# Nanobody design against a DUF6880 family protein

A binder at this site on the DUF6880 family protein from Novosphingobium clariflavum faced a mixed surface. Helices presented a tryptophan and isoleucines beside charged arginines, while a neighbouring loop offered aspartate, serine and asparagine. The problem was to cover the nonpolar groups without stranding the polar ones. All structures were computer models, and every effect on binding was predicted from them rather than measured.

Target sequence: MARSNTLNTTNLAALGAERLAALLIELAQGDAAMKRRLRLELASQGGGGDVAAEVRKRLVAIARARGFVDWRKIRPLAQDLETQRAAIMAHVAPGAPSEAFDLLWRMLEMAPSIYERCDDSNGIVNGVLNEALLNLGEVAVPSGFSADLSTPTEESPEVPV

Starting nanobody (VHH) sequence: QVKLQQSGGGLVQPGGSLRLSCAASESISSSYQMGWYRQAPGNQRELVATINSRGRTEYADSVKGRFTISRDNAKNTVYLQMNNLEPGDTAVYYCNLYVIININSDVDYWGQGTQVTVSS

Numbering ran sequentially along each chain, not by an antibody scheme. Every edit was to the binder and was made on the incumbent, the best design up to that point.

## 1. Positions 33 and 108

This variant changed glutamine 33 to valine in CDR1 and aspartate 108 to alanine in CDR3. Gln33 had rested against the target's Trp71, and Asp108 had formed a salt bridge with its Arg72.

Against the incumbent, predicted binding was judged far worse. No reliable pose emerged. Alanine could not supply the lost charge, a plausible cost, although the two edits were not separated.

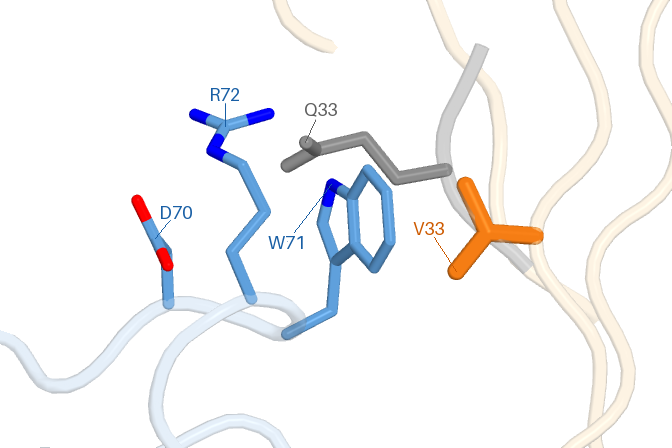
Glutamine 33 to valine near target Trp71 and Arg72, with the old side chain gray, the new one orange and target residues blue. Dashes in these pictures mark polar contacts in a single prediction; the text follows the consensus of the predictions, so the two can differ.

## 2. Positions 98 and 104

In CDR3, the edits were tyrosine 98 to lysine and asparagine 104 to leucine. Tyr98 had lain against the target's Trp71 and Arg72, while Asn104 only grazed its Arg75 and Gln79.

Carrying both, the binder was predicted to be severely impaired, and it could not be placed with confidence. Trading an aromatic ring for a positive charge beside an arginine may have contributed.

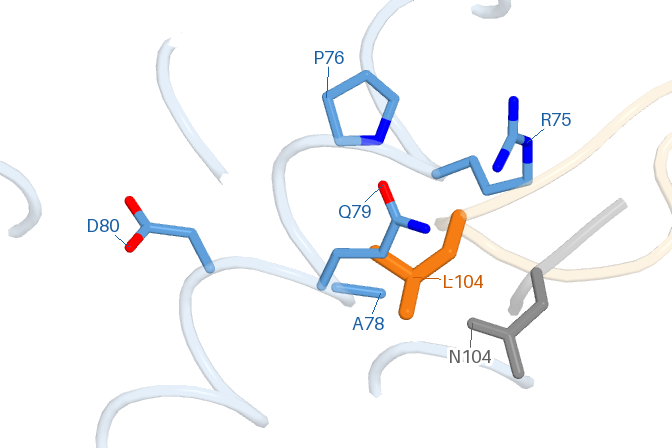
Asparagine 104 to leucine, laid onto the incumbent's pose near target Arg75 and Gln79.

## 3. Positions 34 and 54

This variant combined methionine 34 to alanine in CDR1 with arginine 54 to lysine in CDR2. Met34 had made no lasting target contact, and Arg54 had leaned on the target's Ser121.

The affinity prediction showed an improvement, and the variant became the incumbent with both edits. Lys54 lay against the target's Asp119, while Ala34 had no steady partner. The binder's Ser53 gained hydrogen bonds to target Asp119 and Ser121, though its framework Tyr37 lost one to Arg72. A closer fit of CDR2 to the polar loop probably helped, but neither edit could be credited alone.

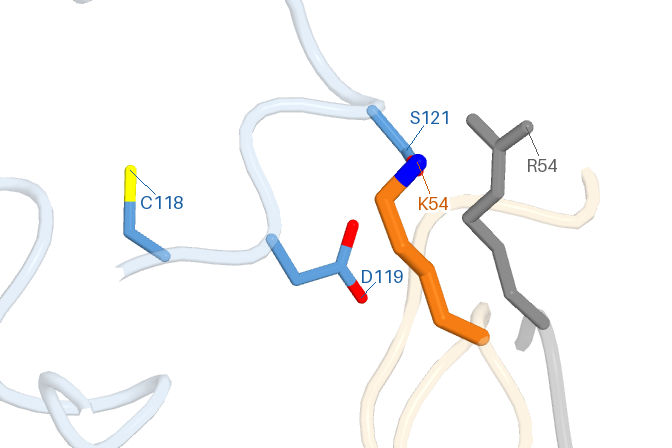
Arginine 54 to lysine beside target Asp119 and Ser121.

## 4. Position 33

The single edit was glutamine 33 to phenylalanine, at the CDR1 position that touched the target's Trp71.

With this edit, binding was expected to be better, and Phe33 was carried forward in the new incumbent. The ring reached the target's Ile74 and Asp119 as well as Trp71, while the binder's Lys54 left Asp119 and its Ile100 left Trp71. A flat, nonpolar side chain seemed to fill the space between helix and loop better than a flexible amide.

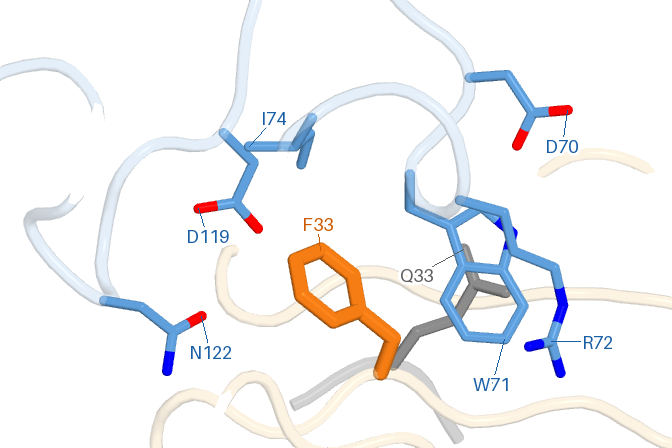
Glutamine 33 to phenylalanine among target Trp71, Ile74 and Asp119.

## 5. Positions 100 and 103

The CDR3 edits were isoleucine 100 to leucine and isoleucine 103 to leucine. Ile100 had nestled among the target's Ile74, Arg75, Asn122 and Ile124, with a backbone hydrogen bond to Asn122. Ile103 had covered target Ala78, Gln79 and Glu82, with backbone bonds to Arg75 and Gln79.

The upshot was much weaker predicted binding. Leu103 additionally reached target Ile124 and Val128, but Leu100 lost Asn122. The binder's Phe33 shifted from Ile74 to Asn122, and its Ser53 released Asp119. Moving the side-chain branch points may have unsettled the fit to the target loop.

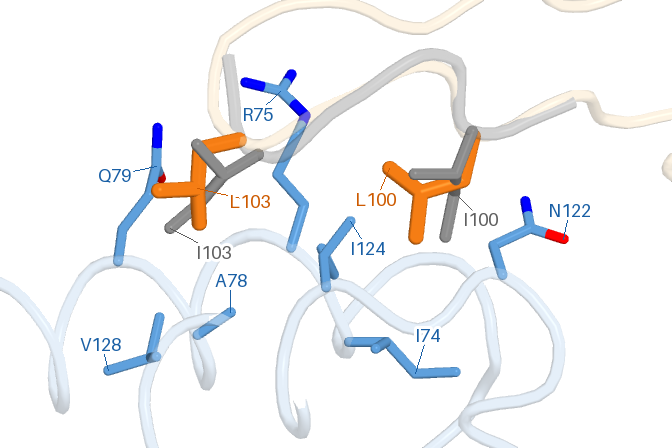
Isoleucines 100 and 103 to leucine, with target Ile74, Gln79, Asn122 and Ile124.

## 6. Position 33

This variant changed phenylalanine 33 to histidine, replacing the ring that spanned the target's Trp71, Ile74 and Asp119.

Its modelled binding was judged far worse than the incumbent's. His33 kept Trp71 and hydrogen-bonded to target Asn122, but gave up Ile74 and Asp119. In CDR2, Lys54 met target Ser121, while Ser53 lost Asp119 and Arg56 lost Phe68. The new hydrogen bond apparently did not repay the lost nonpolar cover and CDR2 contacts.

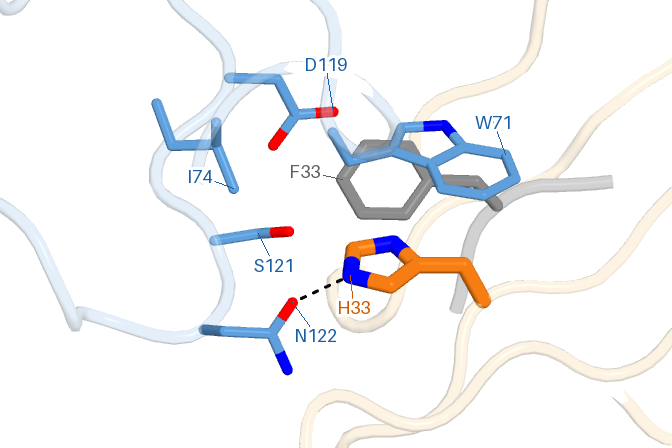
Phenylalanine 33 to histidine near target Trp71, Ile74 and Asn122.

## 7. Positions 98 and 108

The edits were tyrosine 98 to tryptophan and aspartate 108 to glutamate. Both original residues had engaged the target's Arg72, and Tyr98 also met its Trp71.

With this pair, the binder was predicted to be greatly impaired. Trp98 retained both neighbours, but Glu108 found no steady partner, and the binder's Asn96 lost its hydrogen bond to Arg72. Keeping aromaticity and charge was not enough, probably because a larger ring or a longer acid disturbed the geometry around that arginine.

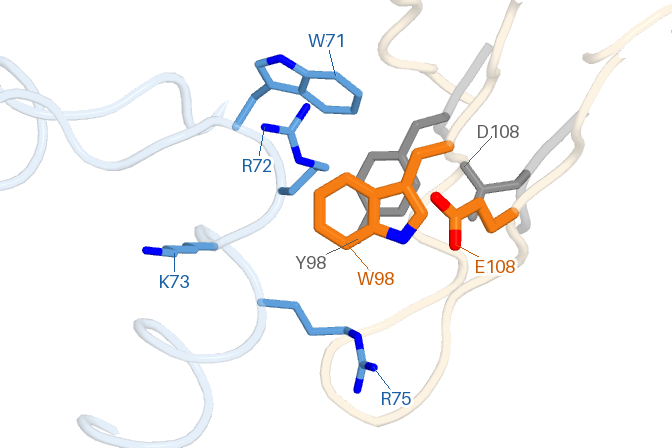
Tyrosine 98 to tryptophan and aspartate 108 to glutamate around target Trp71 and Arg72.

## 8. Positions 33 and 98

This variant paired phenylalanine 33 to isoleucine with tyrosine 98 to glutamate. Both rings had touched the target's Trp71, with Phe33 extending to Ile74 and Asp119, and Tyr98 to Arg72.

Predicted affinity showed a steep decline from the incumbent, and modelling yielded no trustworthy arrangement. Removing both rings probably left the tryptophan poorly covered, which an acid near Arg72 did not offset.

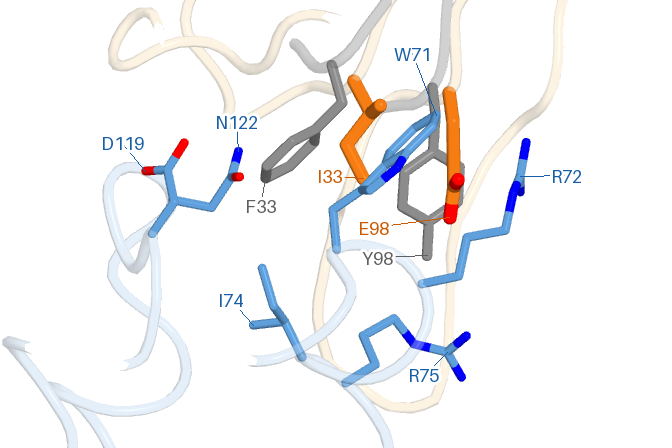
Phenylalanine 33 to isoleucine and tyrosine 98 to glutamate, laid onto the incumbent's pose near target Trp71 and Arg72.

## 9. Position 34

The edit was alanine 34 to phenylalanine in CDR1, where alanine had only brushed the target's Trp71.

With this change, binding was expected to be far poorer. Phe34 was just as marginal to the interface, and the binder's Tyr37 regained its hydrogen bond to target Arg72, so the contacts did not explain the result. This position usually points into a nanobody's core, where a bulky ring might have strained the fold.

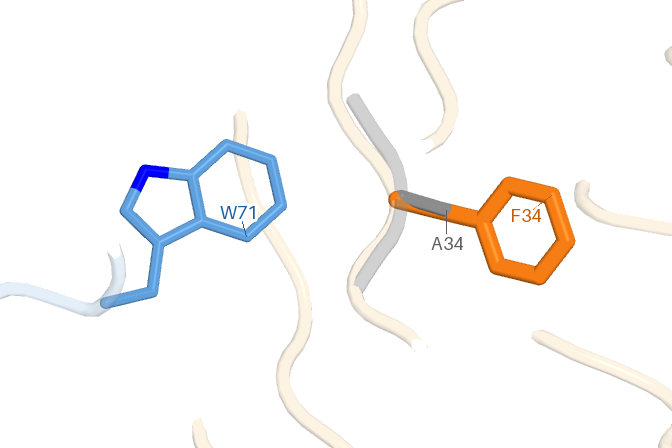
Alanine 34 to phenylalanine, with target Trp71.

## 10. Positions 33 and 100

The edits were phenylalanine 33 to asparagine and isoleucine 100 to valine. Both original residues had touched the target's Ile74, and the Ile100 backbone had bonded to its Asn122.

The result was a large drop in predicted binding. Asn33 stayed on target Trp71 and hydrogen-bonded to Ser121 and Asn122, but neither new residue reached Ile74, and Val100 lacked the backbone bond. The binder's Ser53 lost Asp119 and its Arg56 lost Phe68, as with histidine at 33. The smaller side chains seemed to leave the nonpolar patch underfilled.

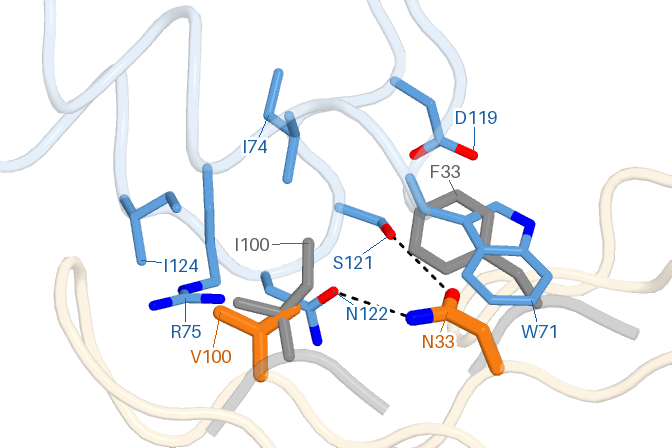
Phenylalanine 33 to asparagine and isoleucine 100 to valine near target Trp71, Ile74 and Asn122.

## 11. Position 103

This variant changed isoleucine 103 to lysine. The isoleucine had lain along the target helix at Ala78, Gln79 and Glu82, with its backbone bonded to Arg75 and Gln79.

Its computed binding was judged far worse, and no dependable pose was found. Although target Glu82 offered a possible charge partner, a flexible cation probably suited the nonpolar surface around Ala78 less well than a compact hydrocarbon.

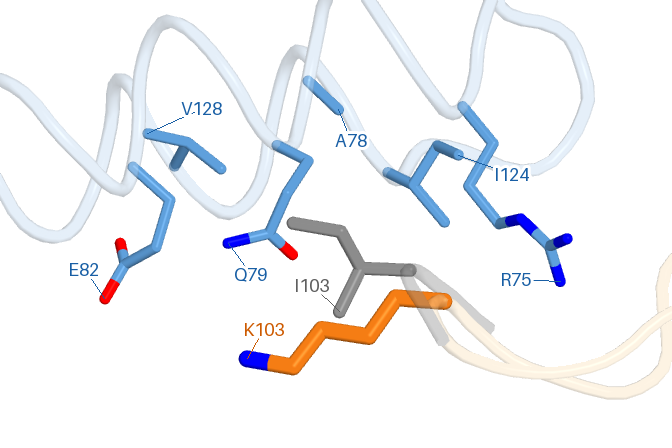
Isoleucine 103 to lysine near target Ala78, Gln79 and Glu82.

## 12. Positions 96 and 105

In CDR3, the edits were asparagine 96 to methionine and serine 105 to glutamate. Asn96 had hydrogen-bonded to the target's Arg72, while Ser105 only skimmed its Arg75.

Carrying these edits, the binder was predicted to be impaired relative to the incumbent. Met96 touched target Trp71 in place of Arg72, and Glu105 formed no salt bridge. The binder's Lys54 regained Asp119, but its Asn104 lost a backbone bond to Arg75. Weaker hydrogen bonding to the two arginines was a plausible cause.

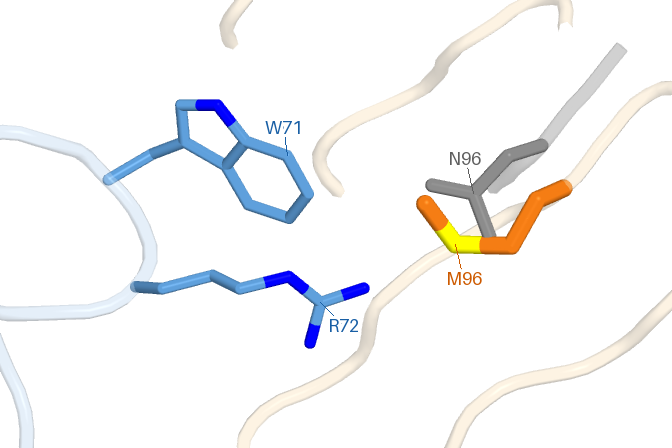
Asparagine 96 to methionine beside target Trp71 and Arg72.

## 13. Positions 33 and 100

This variant combined phenylalanine 33 to tyrosine with isoleucine 100 to leucine. The original residues had shared the target's Ile74, with Phe33 also on its Trp71 and Asp119.

The affinity prediction fell far below the incumbent's. Tyr33 kept Trp71 and hydrogen-bonded to the backbone of target Asp119, while Leu100 kept the bond to Asn122. Neither touched Ile74, however, and the binder's Asn104 lost its bond to Arg75. Uncovering Ile74 may again have been costly, whichever edit was responsible.

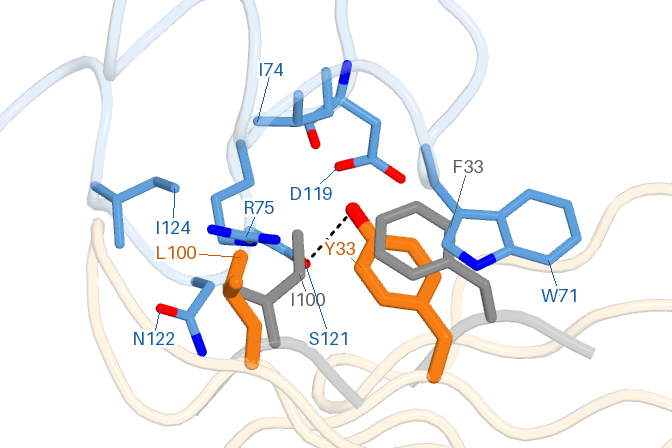
Phenylalanine 33 to tyrosine and isoleucine 100 to leucine near target Trp71, Ile74 and Asp119.

## 14. Position 102

The edit was asparagine 102 to tryptophan, at a CDR3 position in only glancing contact with the target's Arg75 and Ile124.

With tryptophan there, binding was expected to be much poorer, and the binder's placement became uncertain. The sparse original contacts offered no explanation, though the bulky ring may have disrupted the shape of CDR3.

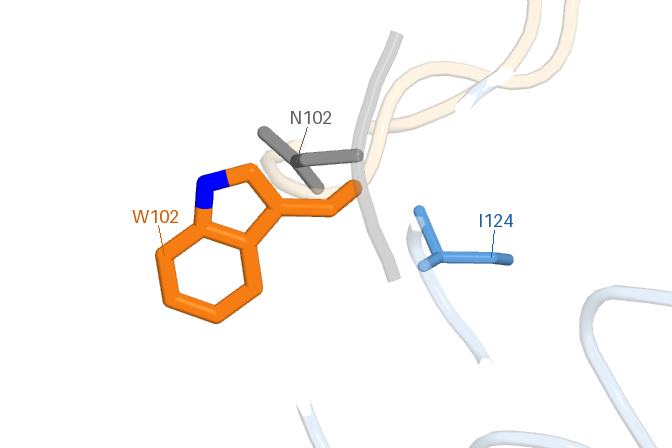
Asparagine 102 to tryptophan, laid onto the incumbent's pose near target Ile124.

## 15. Positions 103 and 108

The edits were isoleucine 103 to valine and aspartate 108 to tyrosine. Ile103 had gripped the target helix from Arg75 to Glu82, and Asp108 had paired with its Arg72.

The upshot was far weaker modelled binding. Val103 reached target Ile124 but lost Glu82 and the backbone bond to Gln79, although the binder's Asn104 now bonded to that glutamine. Tyr108 lay against target Trp71. The binder's Asn96 let go of Arg72, and its Ser53 of Asp119. The new nonpolar contacts probably could not replace the lost polar ones.

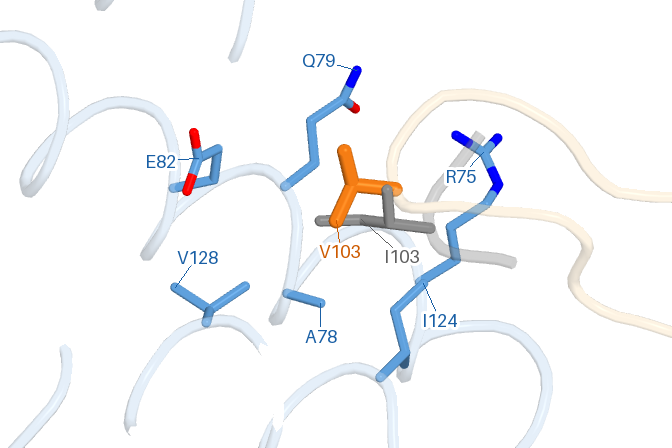
Isoleucine 103 to valine near target Ala78, Gln79, Glu82 and Ile124.

## 16. Positions 100 and 108

This variant changed isoleucine 100 to tyrosine and aspartate 108 to asparagine. Ile100 had sat between the target's Ile74 and Ile124, and Asp108 had formed the salt bridge to its Arg72.

Predicted binding was judged far worse than the incumbent's, with no convincing pose. Tyrosine may have crowded a snug space, the neutral amide could not form a salt bridge, and either could have mattered.

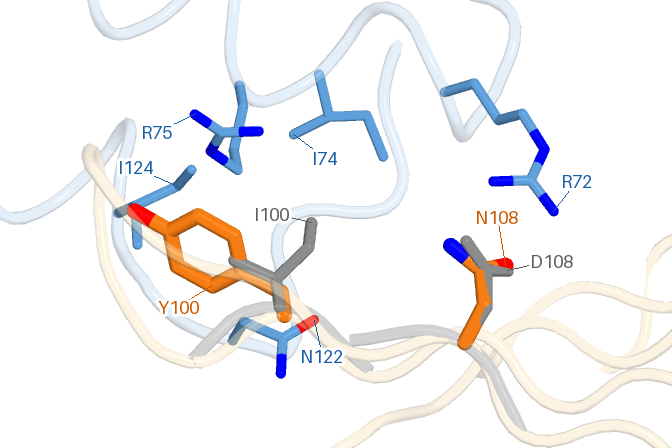
Isoleucine 100 to tyrosine and aspartate 108 to asparagine, laid onto the incumbent's pose near target Arg72, Ile74 and Ile124.

## 17. Positions 98 and 104

The edits were tyrosine 98 to glutamine and asparagine 104 to histidine. Tyr98 had covered the target's Trp71 and Arg72, and the Asn104 backbone had bonded to its Arg75.

Carrying both, the binder was predicted to be strongly impaired, and its position on the target was unresolved. Glutamine lacked a broad face to lay against tryptophan and arginine, a likely cost, though histidine's share was unknown.

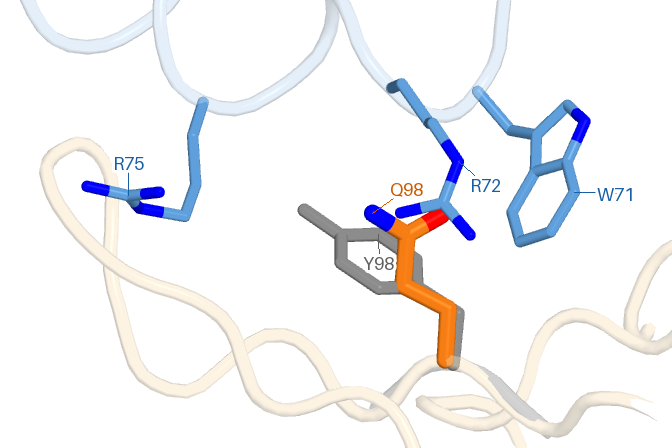
Tyrosine 98 to glutamine, laid onto the incumbent's pose near target Trp71 and Arg72.

## 18. Positions 29 and 98

This variant paired serine 29 to arginine in CDR1 with tyrosine 98 to serine. Ser29 had no regular target partner, whereas Tyr98 lay against the target's Trp71 and Arg72.

Predicted affinity declined sharply. Arg29 also found no partner, and Ser98 kept only Trp71. The binder's Asn96 and Asp108 both lost target Arg72, and its Asp106 no longer nestled against Arg75. This suggested that the tyrosine had helped hold Arg72 in place for its polar partners.

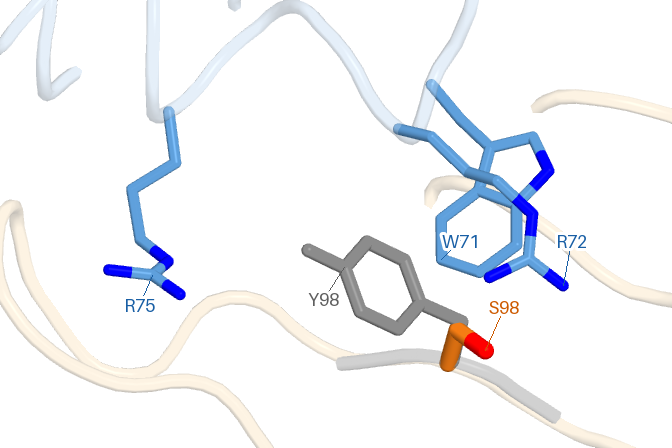
Tyrosine 98 to serine near target Trp71, Arg72 and Arg75.

## The best design and what the target favored

The best design was variant 4, which carried glutamine 33 to phenylalanine, methionine 34 to alanine and arginine 54 to lysine. It was predicted to bind far better than the starting nanobody, and its interface was modelled with confidence.

Final sequence: QVKLQQSGGGLVQPGGSLRLSCAASESISSSYFAGWYRQAPGNQRELVATINSKGRTEYADSVKGRFTISRDNAKNTVYLQMNNLEPGDTAVYYCNLYVIININSDVDYWGQGTQVTVSS

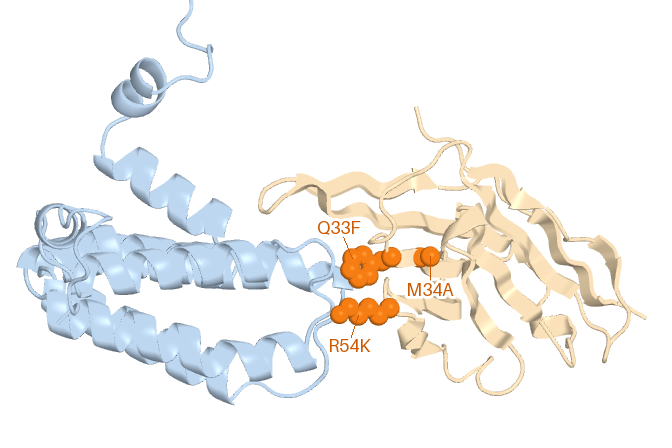
The whole final complex, with the target pale blue, the binder pale orange and the side chains that differ from the start as orange spheres.

The predictions favored nonpolar cover for the target's Trp71 and Ile74, most clearly from phenylalanine at binder position 33, where histidine was a poor substitute. They also favored tyrosine at 98, across Trp71 and Arg72, and isoleucines at 100 and 103, along the helix and toward Ile124. Evidence for 98 and 100 came only from paired edits.

Around that centre, the preferred models gave the target's charges closely fitted partners. The binder's Asn96 and Asp108 held Arg72, its Asp106 paired with Arg75, and its Asn52 and Ser53 bonded to Asp119. Every variant that replaced the short acid at 108 fared far worse, though each also carried another edit.

The predictions argued against bulky rings at binder positions 34 and 102, lysine at 103, and trading nonpolar cover at 33 for a hydrogen bond. Even conservative swaps called for caution, since the favored interface appeared to depend on side-chain shape as much as on chemical class.